Researcher: The target is a UPF0033 domain-containing protein, possibly just one domain of it: MKTVELDATGLKCPLPVLKARKALKGLAPGDRLDIRATDPGSPADIRAFCETFGHSLEASEPESGVFLFQILKG

The starting antibody Fv is: VH: QVQLVQSGAEVKKPGSSVKVSCKASGGSFSKSAISWVRQAPGQGLEWMGGILPPLRITNYAQKFQGRVTITADESTSTAYMELSSLRSEDTAVYYCAREDALVSSPSNGFDVWGQGTLVTVSS VL: AIRMTQSPSSVSASVGDRVTITCRASQGVDNYLAWYQQKPGRAPKLLISTASNLQSGVPSRFSGGGSGRGFTLTISSLQLEDFATYYCQQDRYDPDTFGQGTKVEIK

Modeller: All structures and binding effects here are computed rather than measured, and may be mistaken.

Researcher: Numbering each chain sequentially, the first mutant is VL D91L. Asp91 in CDR-L3 forms a salt bridge with target Lys25, and its backbone hydrogen-bonds to Lys22. What does leucine do?

Modeller: It is predicted to be neutral, so the starting design remains the incumbent. Leu91 loses those bonds and only grazes Lys22. The salt bridge seems dispensable, perhaps because VH Glu99 also pairs with Lys25.

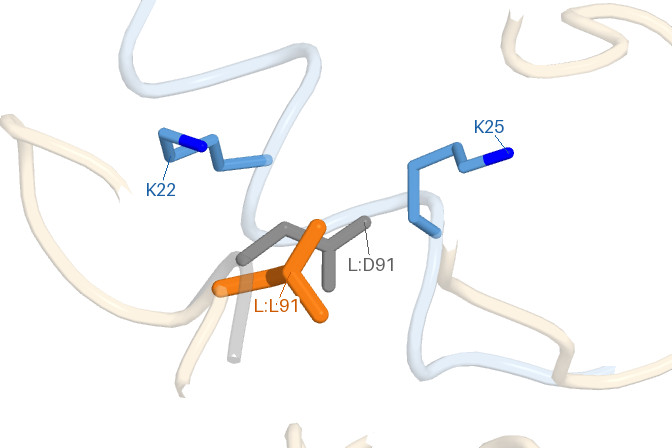
VL D91L beside target Lys22 and Lys25, with the old side chain gray, the new one orange and target residues blue. Throughout, dashed lines are the polar contacts of just the one model drawn; some don't hold up in repeat predictions, and the text doesn't count them.

Researcher: VH Leu52 in CDR-H2 rests against target Arg21. What happens with L52G?

Modeller: Computed binding goes down sharply, and no reliable pose emerges. Glycine probably removes a nonpolar surface for the arginine's long side chain to lie against, and may also loosen the loop.

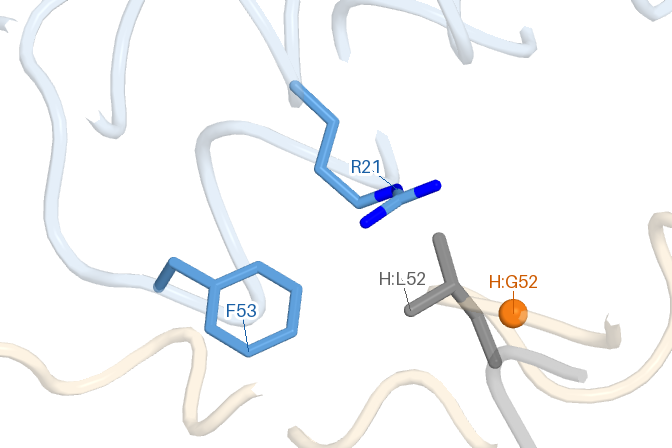
VH L52G with target Arg21 and Phe53.

Researcher: In the same loop, VH Ile57 sits against target Pro14, Val17 and Leu18. How does I57D fare?

Modeller: The substitution is predicted to impair binding. The antibody adopts a different pose, in which Asp57 merely brushes target Lys19. Burying a carboxylate against that hydrophobic patch would mean shedding water with no compensating partner, which may explain the shift.

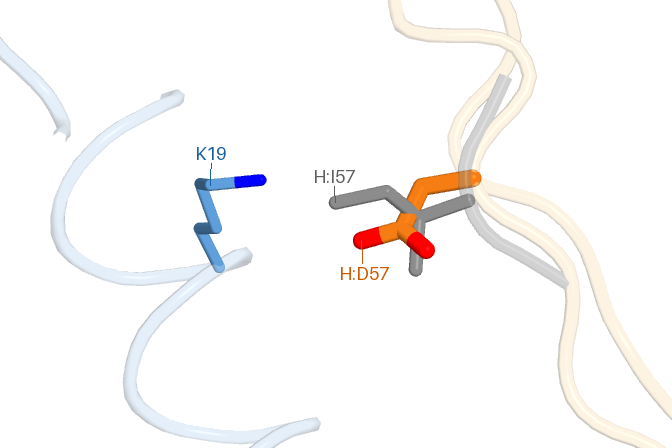
VH I57D near target Lys19, with the old binder superimposed on the new pose.

Researcher: And VH I57V, against those same target residues?

Modeller: That one is predicted to be harmless, with no gain to displace the incumbent. Valine still reaches Pro14, Val17 and Leu18. Taken with the aspartate, this suggests that hydrophobic character matters more here than isoleucine's extra carbon.

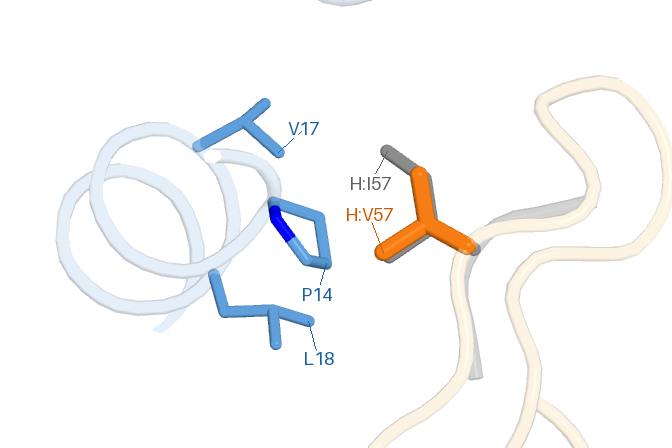
VH I57V with target Pro14, Val17 and Leu18.

Researcher: VL Asp94 in CDR-L3 lies against target Lys22 and forms a salt bridge with it. What about D94E?

Modeller: Computed binding stays about level, and Asp94 stays. The longer glutamate still contacts Lys22 but no longer makes the salt bridge, so that pairing appears to matter little.

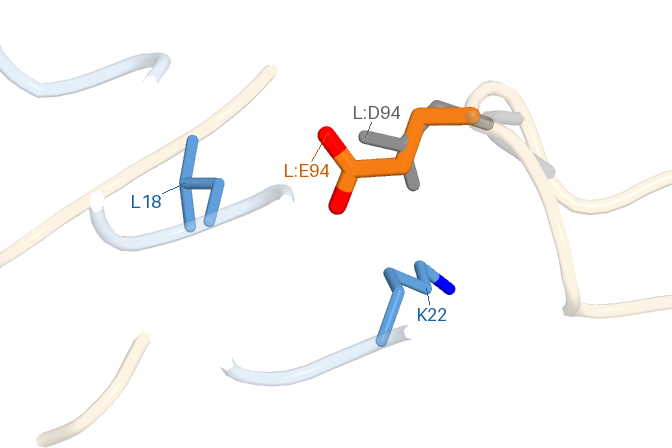
VL D94E with target Leu18 and Lys22.

Researcher: VH Ala33 in CDR-H1 only just reaches target Arg21. What does A33N do?

Modeller: It is predicted to be neutral and is not kept. Asparagine fits more closely against Arg21, but the cost of partly burying a polar amide may cancel the added contact.

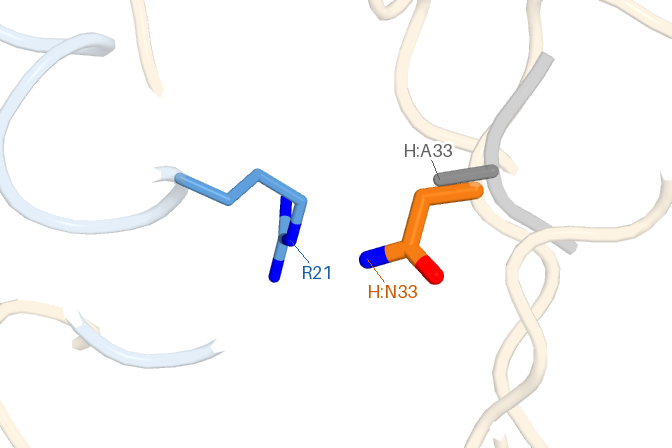
VH A33N with target Arg21.

Researcher: VH Ser104 in CDR-H3 lightly touches target Leu27, Ala28, Pro29, Lys73 and Gly74. How does S104R compare?

Modeller: Computed binding goes up, and this mutant becomes the incumbent. Arg104 settles against Pro29 and Gly74, and its backbone hydrogen-bonds to Lys73. The longer side chain probably turns a loose approach into real contact with the target's loop and the end of its chain.

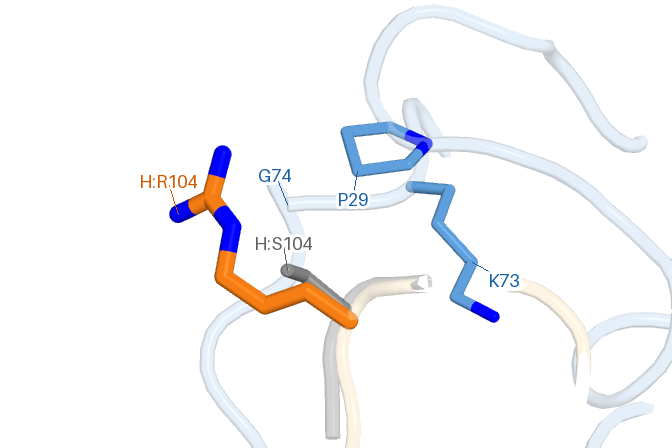
VH S104R with target Pro29, Lys73 and Gly74.

Researcher: VL Tyr93 in CDR-L3 has marginal contact with target Lys22. What comes of Y93W?

Modeller: The prediction is a neutral effect, leaving the incumbent in place. Tryptophan also just skims Lys22, so the larger ring seems to find no further surface to cover.

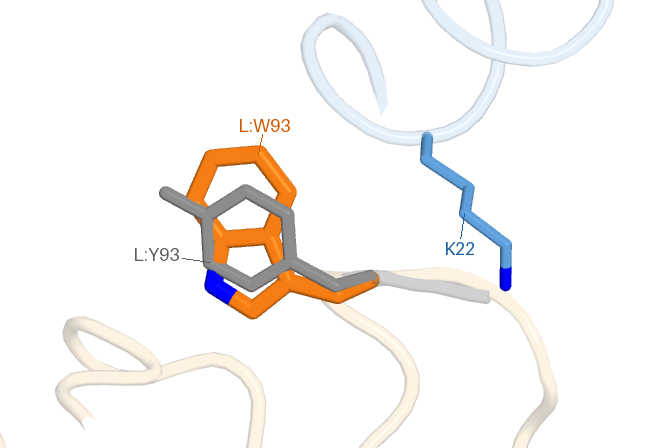
VL Y93W with target Lys22.

Researcher: VH Leu55 in CDR-H2 nestles against Ala48 and Phe49 on a target helix. What about L55D?

Modeller: It is predicted to be strongly deleterious, and the complex has no dependable pose. The likely cause is that a short, charged side chain gives up the hydrophobic contact and finds no partner in alanine or phenylalanine.

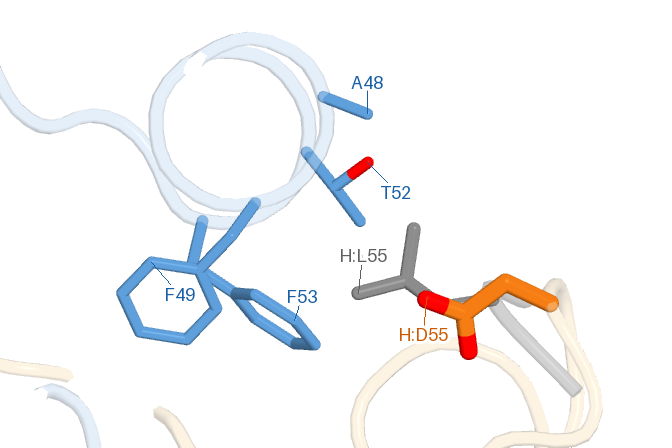
VH L55D overlaid on the incumbent's pose, with target Ala48, Phe49, Thr52 and Phe53.

Researcher: What if that leucine beside Ala48 and Phe49 becomes phenylalanine, in VH L55F?

Modeller: Computed binding goes down, though less than with aspartate. Phe55 keeps Ala48 and Phe49 and adds target Thr52 and Phe53, but neighbouring VH Pro54 loses its contact with Thr52. The ring may crowd the loop, so this site seems to need the right size as well as nonpolar chemistry.

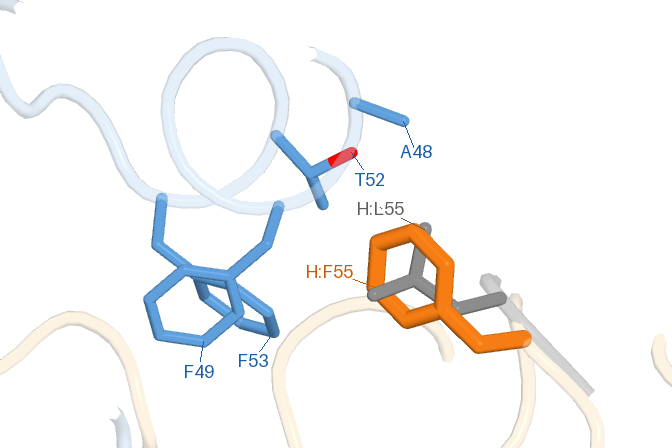
VH L55F with target Ala48, Phe49, Thr52 and Phe53.

Researcher: VH Leu102 in CDR-H3 leans on target Phe53. What is the effect of L102N?

Modeller: Asparagine is predicted to be beneficial, and it joins Arg104 in the new incumbent. Asn102 makes only faint contact with Phe53, so the contacts do not explain the gain. A polar residue might better suit the loop's shape or exposure to water, but that is conjecture.

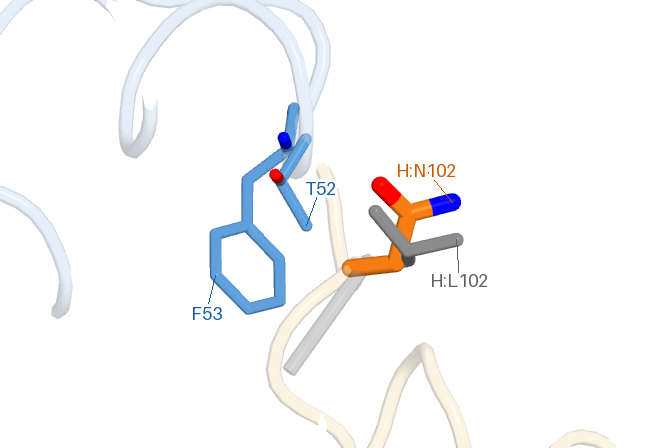
VH L102N with target Thr52 and Phe53.

Researcher: Back to VL Asp94, which touches target Lys22 and pairs with its charge. How does D94R fare?

Modeller: It is predicted to be very harmful, with no trustworthy pose to inspect. Arginine would bring a positive charge close to target Lys22 and Arg21. Since glutamate loses the salt bridge at no evident cost, repulsion or bulk is a likelier cause than the missing bond.

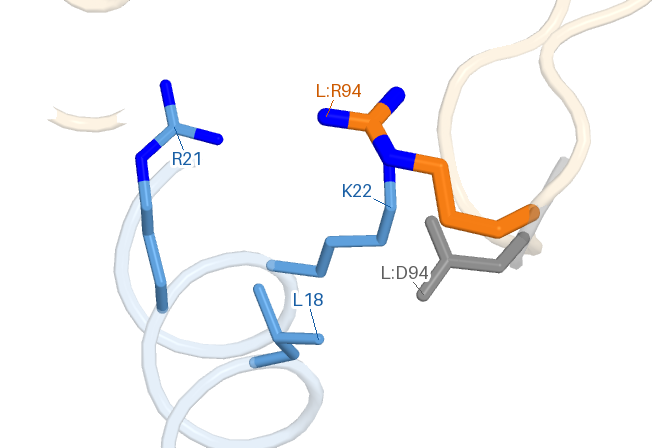
VL D94R overlaid on the incumbent's pose, with target Leu18, Arg21 and Lys22.

Researcher: VH Ser30 in CDR-H1 brushes target Thr52 and Phe53. What does S30R change?

Modeller: Computed binding hardly moves, and serine is retained. Arg30 is just as loosely associated with those residues. Unlike the arginine at VH 104, it seems to have nothing to settle against.

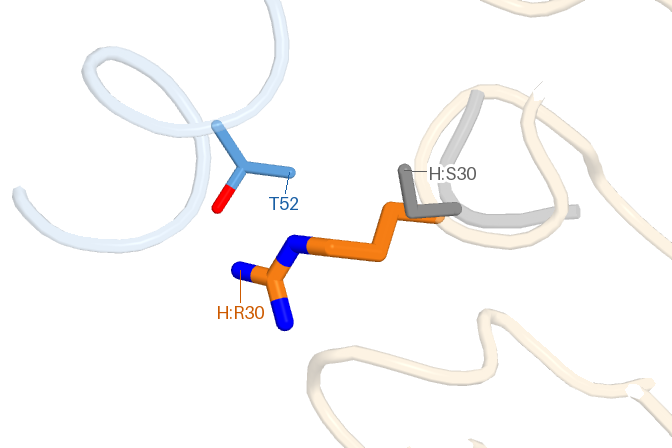
VH S30R with target Thr52.

Researcher: With VH Arg104 and Asn102 in place, what happens when L52G removes the VH leucine lying against target Arg21?

Modeller: Once again it is predicted to impair binding severely, and no pose can be assigned with confidence. The CDR-H3 gains apparently cannot replace the packing or loop stability that Leu52 provides.

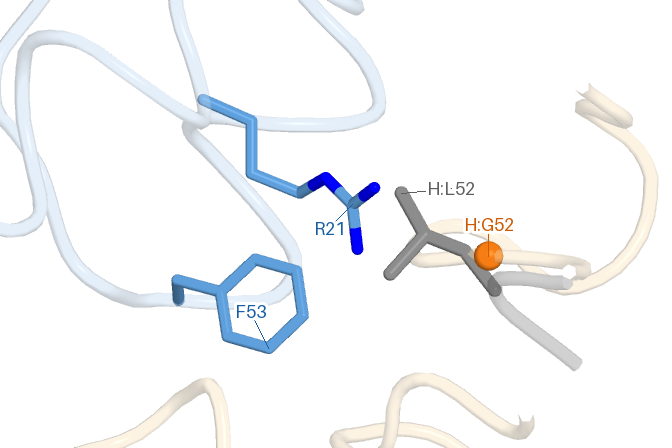
VH L52G in the later design, with target Arg21 and Phe53.

Researcher: In the incumbent, VL Tyr32 in CDR-L1 covers target Lys25 and Gly26 and hydrogen-bonds to the backbone of Lys22, Ala23 and Gly26. What about Y32M?

Modeller: Methionine is predicted to improve binding, making this mutant the incumbent. Met32 keeps the contact with Lys25 and Gly26 but gives up the hydrogen bonds, and VL Asp94 stops lying against Lys22 while retaining its salt bridge. Those losses do not account for a gain, though a flexible side chain may fit the end of this helix better than a rigid ring.

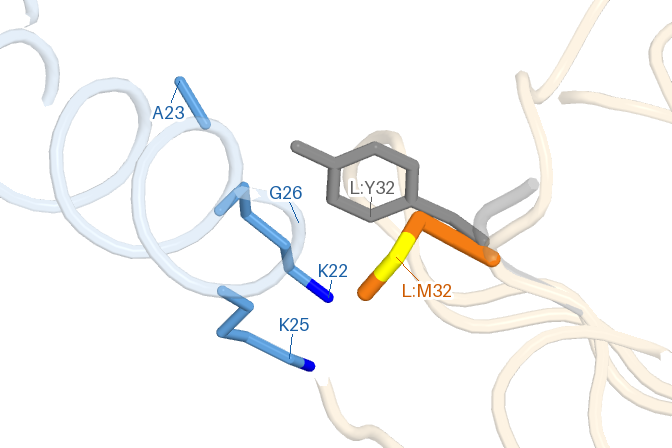
VL Y32M with target Lys22, Ala23, Lys25 and Gly26.

Researcher: VH Ser105 in CDR-H3 skims target Lys25, Leu27, Pro29 and Lys73. How does S105Y do?

Modeller: It is predicted to be harmless but no better, so the incumbent stands. Tyr105 only grazes Lys25, Leu27 and Lys73, while VL Asp94 regains its close contact with Lys22. The ring apparently finds no snug site.

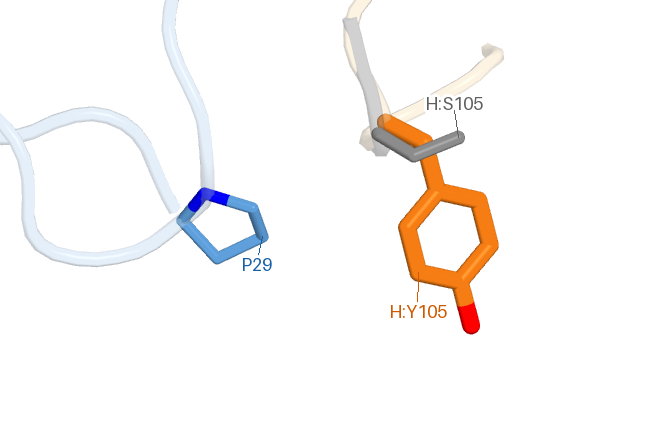
VH S105Y with target Pro29.

Researcher: VL Asp94 has its salt bridge to target Lys22 in the incumbent. What follows from D94L?

Modeller: Computed binding is essentially unchanged, and aspartate stays. Leu94 rests against target Leu18 and Lys22, and VL Arg92 gains contact with target Ala23. Nonpolar contact may offset the lost salt bridge. Alongside glutamate and arginine, this suggests the position needs no negative charge but tolerates a positive one poorly.

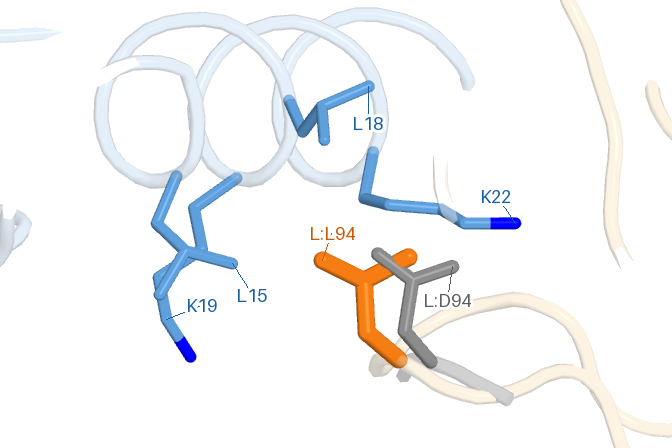
VL D94L with target Leu15, Leu18, Lys19 and Lys22.

Researcher: Which design comes out best overall?

Modeller: The incumbent carrying VH S104R, VH L102N and VL Y32M. Its computed binding is far better than the starting design's, and its interface is predicted with confidence.

Its sequence is: VH: QVQLVQSGAEVKKPGSSVKVSCKASGGSFSKSAISWVRQAPGQGLEWMGGILPPLRITNYAQKFQGRVTITADESTSTAYMELSSLRSEDTAVYYCAREDANVRSPSNGFDVWGQGTLVTVSS VL: AIRMTQSPSSVSASVGDRVTITCRASQGVDNMLAWYQQKPGRAPKLLISTASNLQSGVPSRFSGGGSGRGFTLTISSLQLEDFATYYCQQDRYDPDTFGQGTKVEIK

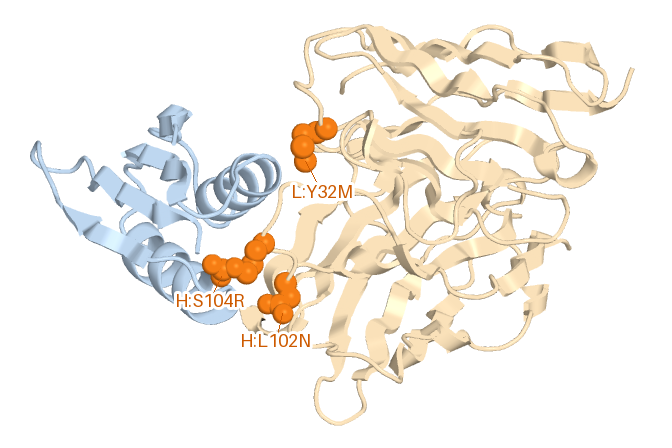
The final complex, with the target pale blue, the binder pale orange and side chains that differ from the start as orange spheres.

Researcher: What does this target want from a binder?

Modeller: The predictions favor a well-fitted hydrophobic CDR-H2: leucine at VH 52 against target Arg21, leucine at VH 55 against Ala48 and Phe49, and isoleucine or valine at VH 57 by Pro14 and Leu18. They disfavor glycine at 52, aspartate at 55 or 57, and the bulkier phenylalanine at 55.

The target's basic Arg21, Lys22 and Lys25 are met by acidic VH Glu99 and VL Asp91, Asp94 and Asp96. Either Asp91 or Asp94 can give way to leucine with little predicted effect, while Glu99 and Asp96 are untested. Arginine at VL 94 is one to avoid.

Elsewhere, the predictions prefer arginine at VH 104 reaching target Lys73 and Gly74, asparagine over leucine at VH 102, and methionine over tyrosine at VL 32 against Lys25 and Gly26. Extra bulk at VH 30, 33 or 105, or at VL 93, brings no computed benefit. Against this target, the predictions favor side chains that suit the local shape and charge, and added contact alone is a poor guide.